# Substitutions in a minibinder against the molecular chaperone Tir

A tyrosine on a β-strand of the molecular chaperone Tir from Fulvivirga offered its ring to the first helix of a 66-residue minibinder. The rest of the site consisted mostly of strands, bearing both hydrophobic and charged side chains.

Target sequence: MDLNAFMQTYAEEIGGEYSEYDSKTSIIIVPLADDRFQTVLGKLKYSPRFDQLSIEFISKVCLYEPKMNLKALLEENANLNHSRFVISDEYIHVEAASFVDSATEEILKEIIQEVANVADEYEYKLTGEDIH

Starting binder sequence: QDPEEIFRKIFEKLAKEIVAALKKSGSLKLSKKEAKRLEKFIKALKEQSPEPPEEYEFLKEVLELN

A model of the two together, with the target as the first chain:
């Protein structure tokens, strides 16, 4: 599978945007409701634990703050189908992964939509009360 | 590989491409739909970097003209 070609074709299909970082990594800007959008990074990554090539999807939620209820985020992970909240480099991300050998384009589209929509929802949910 | 670095570099690249396209067109007039997309892009660009690139200020000025 050529991940970057898939990302480019899917971005065109959904009226989004595509930008390449390198031969294994790119982003798609996913249109959402109310003229909102969310950026999803797609990356080919070798999984040493499972000795397989994997596709990783990442979207940024917000900067982590110590007041945030990490227990609640961990509990919410059980309600997600493809993805999970993680903390990486002081940011909260929504991340998902799929093995290349089992991935279908339909599954990858589902993953991208979940990652984008969950990240967008929780950016508001985690930051909105402090802004207002 | 640091995802935040990748996000930042990609958004800076996109900003440069948008600025170049606007300068090449010779017009800074935007349709209503284009202005909405630009506004959301500018917000996203600021969120990717604590120190936004110079393209950020130019794009803000373009939005204000529309």
């Amino acid at each position: 599978m050529d991940l970057n070609a898939f990302m480019q074709t899917y971005a065109e299909e959904i009226g989004g945007e595509y930008s390449e970082y390198d031969s294994k990594t790119s982003i798609i800007i996913v249109p959402l409701a109310d003229d909102r959008f969310q950026t999803v990074l797609g990356k080919l990554k070798y999984s040493p634990r499972f000795d397989q090539l994997s596709i990783e999807f990442i979207s940024k939620v917000c900067l982590y703050e110590p007041k945030m209820n990490l227990k609640a985020l961990l509990e919410e992970n059980a309600n997600l189908n493809h993805s999970r909240f993680v903390i990486s480099d002081e940011y909260i991300h929504v991340e998902a992964a799929s093995f290349v050998d089992s991935a279908t384009e339909e599954i990858l589209k589902e993953i991208i939509q979940e990652v984008a929509n969950v990240a967008d929802e929780y950016e508001y949910k985690l930051t909105g009360e402090d802004i207002h | 590989q640091d995802p935040e670095e990748i996000f930042r570099k990609i958004f800076e690249k996109l900003a440069k491409e948008i600025v170049a396209a606007l300068k090449k067109s010779g017009s800074l007039k935007l349709s209503k739909k284009e202005a909405k997309r630009l506004e959301k892009f500018i917000k996203a660009l600021k969120e990717q970097s604590p120190e936004p690139p110079e393209e950020y200020e130019f794009l803000k000025e373009v939005l204000e003209l529309n």

All structures and outcomes here came from computational prediction, not from measurement. In the starting model, binder helix 1 lay against that tyrosine, Y21, and target I27, T39 and L41, while helix 2 met target E17, D35 and F37. Each mutant was built on and compared with the parent sequence, meaning the best design up to that point. Substitutions always refer to the binder.

## D2T+I10G+K40H

Binder D2 sat near the like-charged target D89, I10 touched target Y21 and I27, and K40 met target D35 and F37. As a result of these substitutions, predicted affinity rose greatly, and the mutant became the parent sequence.

T2 rested against target D89, the G10 backbone hydrogen-bonded to target S19, and H40 added a hydrogen bond to the target D35 side chain. Reduced repulsion and a closer approach of helix 1 may both have helped, but no substitution was tested separately.

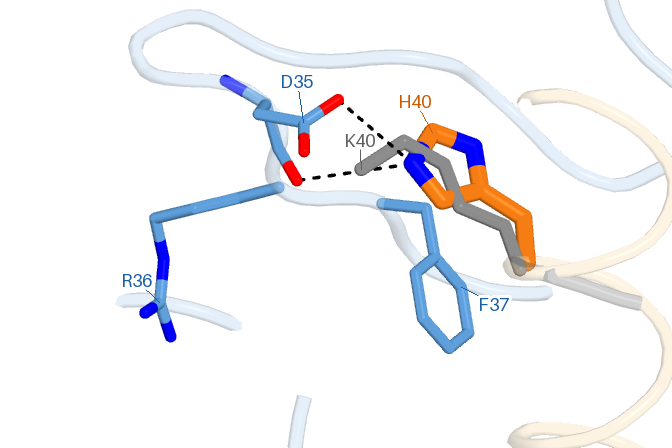
K40H beside target D35, R36 and F37, with the old side chain gray, the new one orange and target residues blue. These views use one predicted model apiece and draw its polar contacts as dashes; a bond that most other predictions lack is treated as absent in the text.

## I6W

I6, in helix 1, nestled among target Y21, T25, I27 and L41. In the I6W mutant, predicted binding was far weaker than in the parent sequence. No reliable pose emerged; the indole was probably too bulky for this hydrophobic niche.

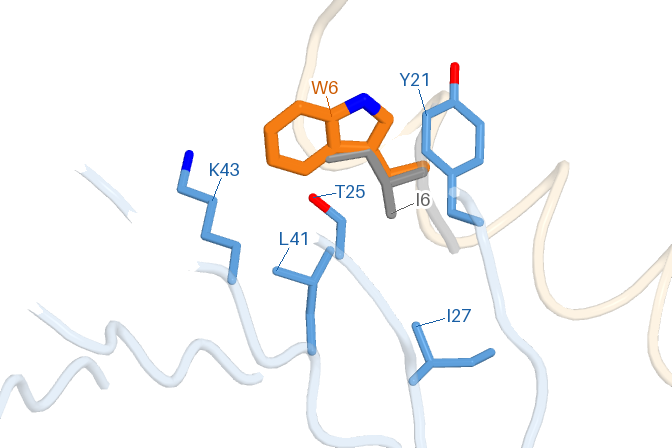
I6W with target Y21, T25, I27 and L41.

## K9R+G10Y

Binder K9 leaned on target Y21, and the G10 backbone bonded to target S19. The binder with K9R+G10Y was a far weaker predicted hit than the parent sequence.

R9 made no lasting contact, whereas Y10 reached target S19, I27, I29 and T39. Binder I6 and F7 each lost some of their earlier packing, suggesting that the new ring displaced the helix.

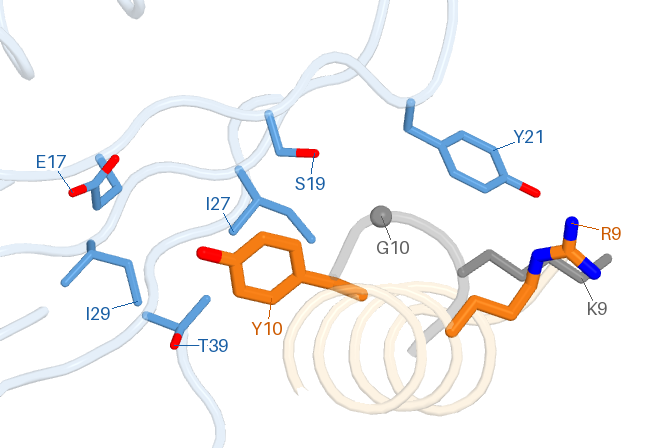
K9R+G10Y with target S19, Y21, I27, I29 and T39.

## F7K+E47T

F7, in helix 1, covered target I27, T39, V40 and L41, while E47, in helix 2, lay near target E123. With F7K+E47T, computed affinity fell sharply. The binder could not be placed with confidence. Putting a charge on a hydrophobic patch probably outweighed any relief of repulsion at position 47.

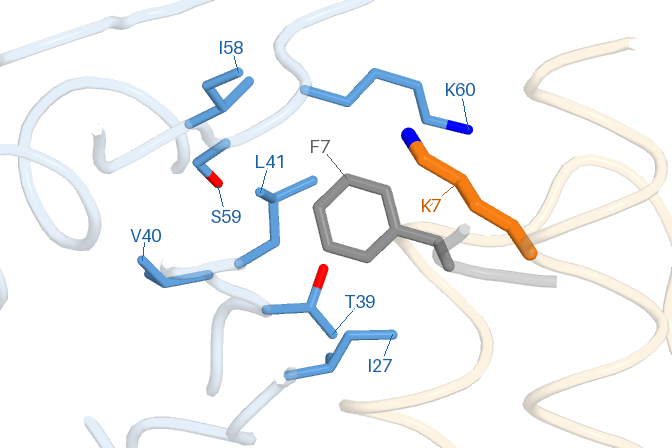
F7K laid onto the parent pose, near target I27, T39, V40 and L41.

## G10I+H40K+F41L

Binder G10 bonded to target S19, H40 engaged target D35 and F37, and F41 touched target I29. In this mutant, the modelled association was much weaker than in the parent sequence.

The pose shifted: I10 met target Y21 and I27, K40 formed salt bridges with target D120 and E123, and L41 had no stable partner. The new bridges apparently could not offset the disturbed packing.

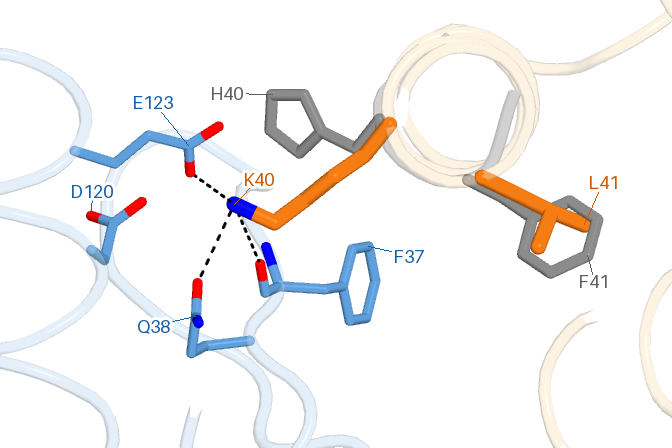
H40K+F41L with target F37, Q38, D120 and E123.

## K9I+R37N+H40K

Binder K9 touched target Y21, R37 formed a salt bridge with target E17, and H40 bonded to target D35. This mutant was a weaker predicted hit than the parent sequence.

I9 still touched target Y21 and K40 kept the bond to the target D35 backbone, but N37 disengaged. The missing salt bridge was a plausible cause, though not isolated here.

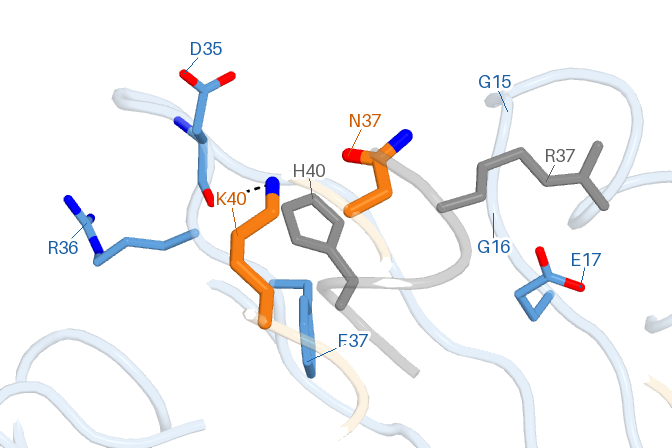
R37N+H40K with target E17, D35 and F37.

## P3M+K13Y+Q48P

Binder P3 rested on target I58 and H93, K13 bonded to the target E20 backbone, and Q48 grazed target T39 and K60. These substitutions lowered predicted affinity greatly. No dependable pose was available to explain why, although proline, lacking an amide hydrogen, may have disrupted helix 2.

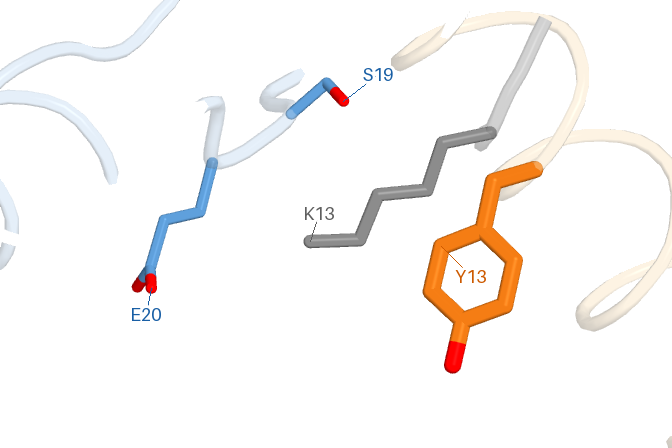
K13Y laid onto the parent pose, near target S19 and E20.

## A44W

A44, in helix 2, sat against target F37. In the A44W mutant, predicted binding was weaker than in the parent sequence. W44 also reached target I29, but binder F7 and F11 lost some packing and H40 lost its bond to the target D35 backbone, consistent with crowding.

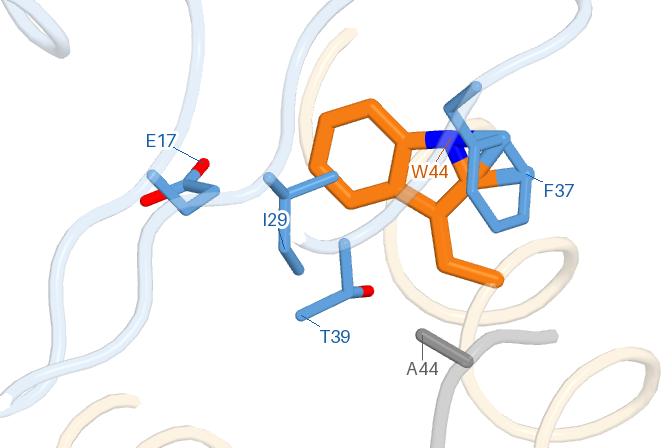
A44W with target E17, I29, F37 and T39.

## H40N

Binder H40 bonded to the backbone and side chain of target D35 and lay on target F37. The binder with H40N was a predicted hit comparable to the parent sequence, which was retained. N40 kept the backbone bond and the packing, so the imidazole seemed dispensable.

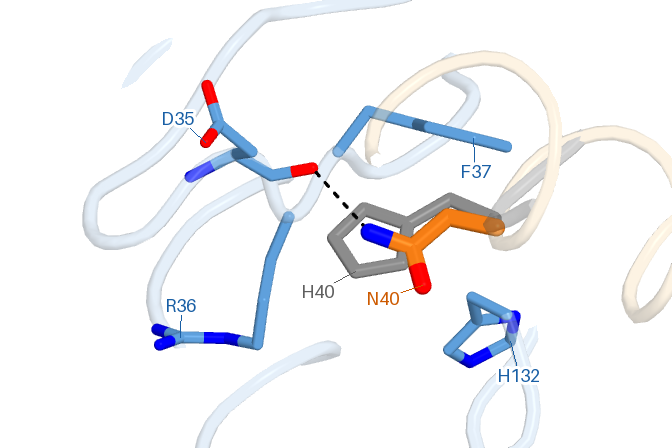
H40N with target D35, R36, F37 and H132.

## K36I+F41W

In helix 2, K36 formed a salt bridge with target D35, and F41 touched target I29. As a result of K36I+F41W, expected affinity dropped steeply. The model gave no trustworthy pose; the lost charge, the larger ring or both could have been responsible.

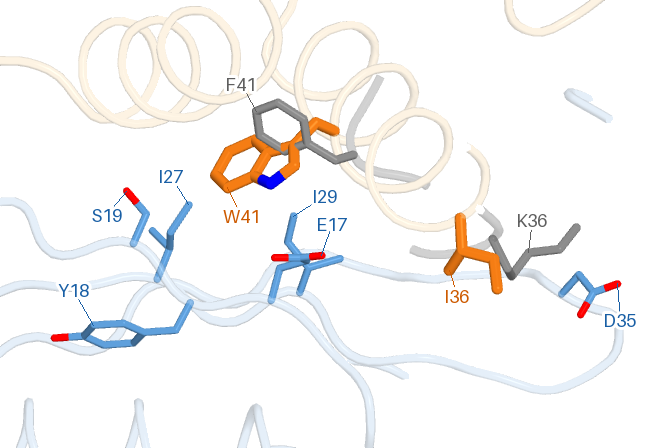
K36I+F41W with target E17, I27, I29 and D35.

## R37S

Binder R37 lay along target E17 and paired with its charge. In the R37S mutant, computed binding was weaker than in the parent sequence. Like asparagine earlier, serine found no regular partner, suggesting that this position needed arginine's reach and charge.

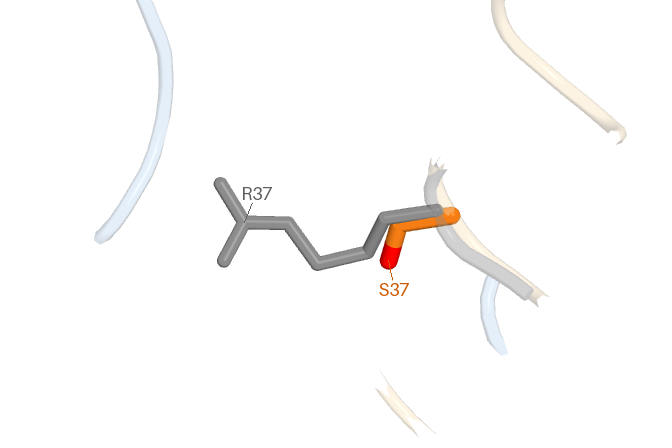
R37S, with no target residue near enough to be drawn.

## L14R

L14, in helix 1, touched target S19. The binder with L14R was a stronger predicted hit and became the parent sequence.

R14 kept that contact, formed a salt bridge with target E17 and hydrogen-bonded to the target Y18 backbone. Binder G10 and K13 lost their hydrogen bonds, but a long cationic side chain apparently suited this acidic, polar strand better than leucine.

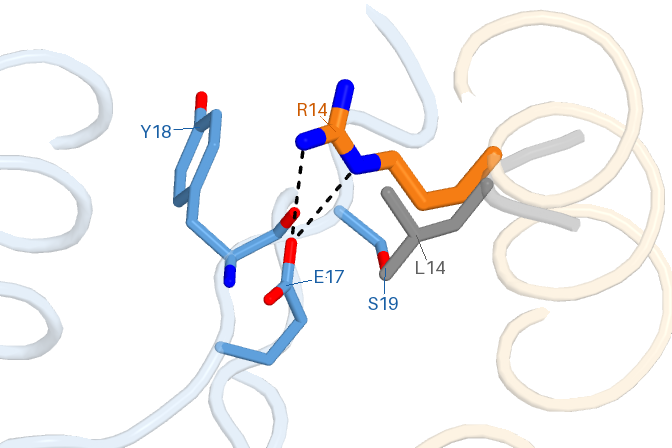
L14R with target E17, Y18 and S19.

## I6V+F11V

Binder I6 filled its niche beside target Y21, and F11 spanned target S19, I27, I29 and T39. With both shortened to valine, predicted affinity decreased. V6 lost only target I27, whereas V11 merely brushed that residue. The missing ring was probably the larger cost, though neither substitution was tested alone.

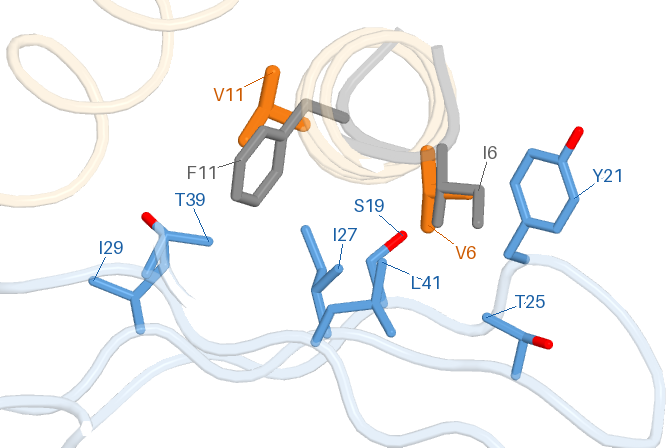
I6V+F11V with target S19, Y21, I27, I29 and T39.

## E4N+G10Q

Binder E4 touched target K60 and Y91 and bonded to target H93, close to the acidic target D89; G10 only skimmed the surface around target S19. In this mutant, modelled binding was far weaker than in the parent sequence.

N4 bonded to target D89 and H93, and Q10 to target S19 and the E20 backbone, yet binder Q1, P3 and I6 lost packing. A side chain at position 10 may again have pushed helix 1 aside.

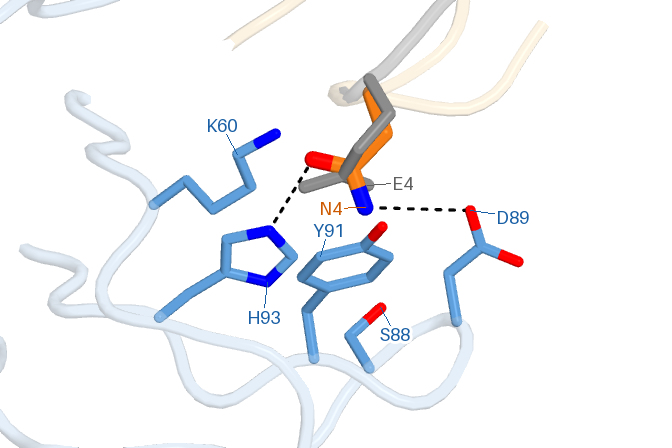
E4N with target K60, D89, Y91 and H93.

## I6L+K9E

Binder I6 and K9 both touched target Y21, with I6 also reaching target T25, I27 and L41. The binder with I6L+K9E was a comparable predicted hit, and the parent sequence stayed unchanged.

L6 retained target Y21 and L41, and E9 hydrogen-bonded to the tyrosine. Both substitutions seemed tolerated, unless opposing effects cancelled.

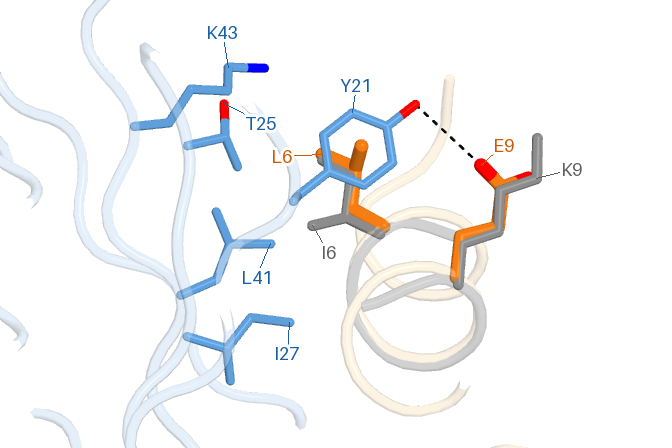
I6L+K9E with target Y21, T25, I27 and L41.

## R14P

Binder R14 engaged target E17, Y18 and S19. As a result of R14P, predicted affinity decreased greatly. P14 scarcely reached target S19. Beyond removing the salt bridge and hydrogen bond, proline probably distorted helix 1.

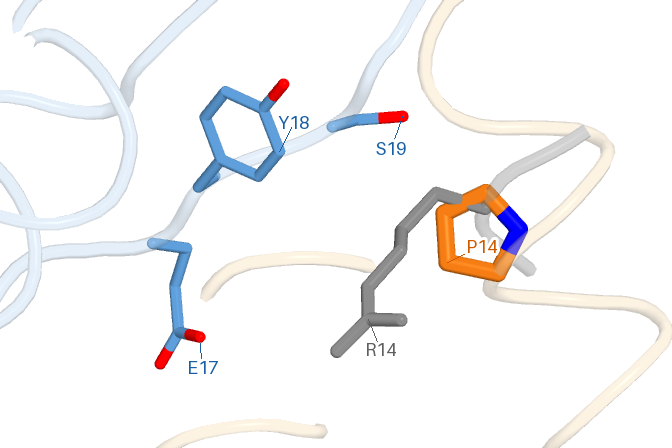
R14P with target E17, Y18 and S19.

## H40N+Q48H

Binder H40 contacted target D35 and F37, while Q48 lay loosely against target T39 and K60. In this mutant, predicted binding was stronger than in the parent sequence, and both substitutions were kept.

N40 rested on target F37, H48 hydrogen-bonded to target T39, and binder E47 gained a salt bridge with target K60. Because H40N alone had been neutral, albeit in an earlier parent sequence, Q48H was the likelier contributor.

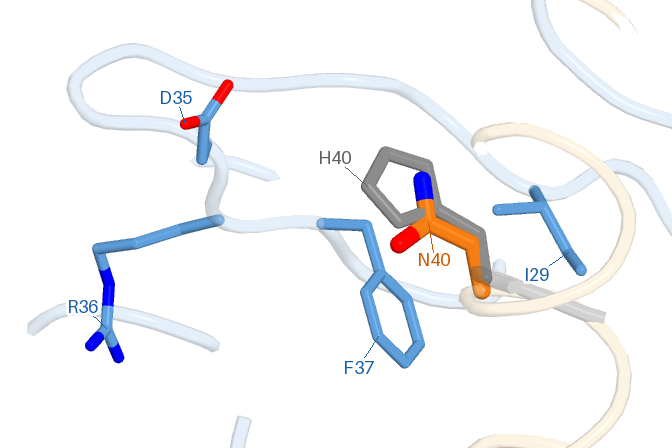
H40N with target I29, D35, R36 and F37.

## D2T+I10G+L14R+K40N+Q48H

These accumulated substitutions gave the best design overall, which had a confidently modelled interface and was predicted to bind far better than the start.

Final binder sequence: QTPEEIFRKGFEKRAKEIVAALKKSGSLKLSKKEAKRLENFIKALKEHSPEPPEEYEFLKEVLELN

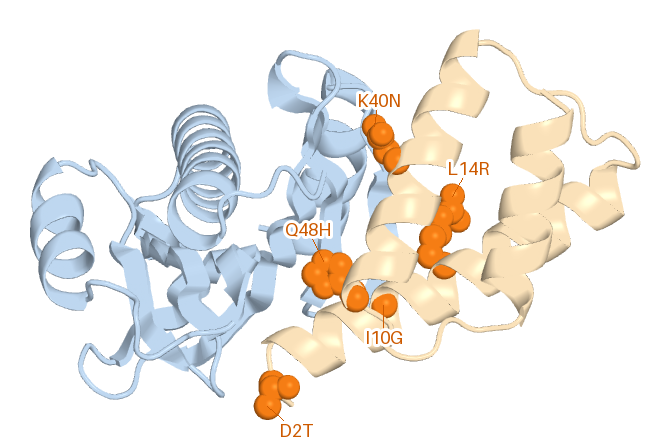
The final complex, with the target pale blue, the binder pale orange and side chains that differ from the start as orange spheres.

The predictions favored a hydrophobic face on binder helix 1, with a medium aliphatic residue at position 6 and phenylalanines at 7 and 11 covering target Y21, I27, I29, T39 and L41. Glycine appeared to suit position 10, although it was only ever varied alongside other positions. On helix 2, the best design kept F41 against target I29 and the small A44 against target F37.

Around this core, the predictions favored arginines at binder positions 14 and 37 facing target E17, and histidine or asparagine at 40. Less directly, they supported lysine at 36 beside target D35, histidine at 48 beside target T39, and an uncharged residue at 2 near target D89. They disfavored tryptophan at 6 or 44, short side chains at 37 and proline at 14, as well as combinations carrying a charge at 7, bulk at 10, valine at 11 or proline at 48.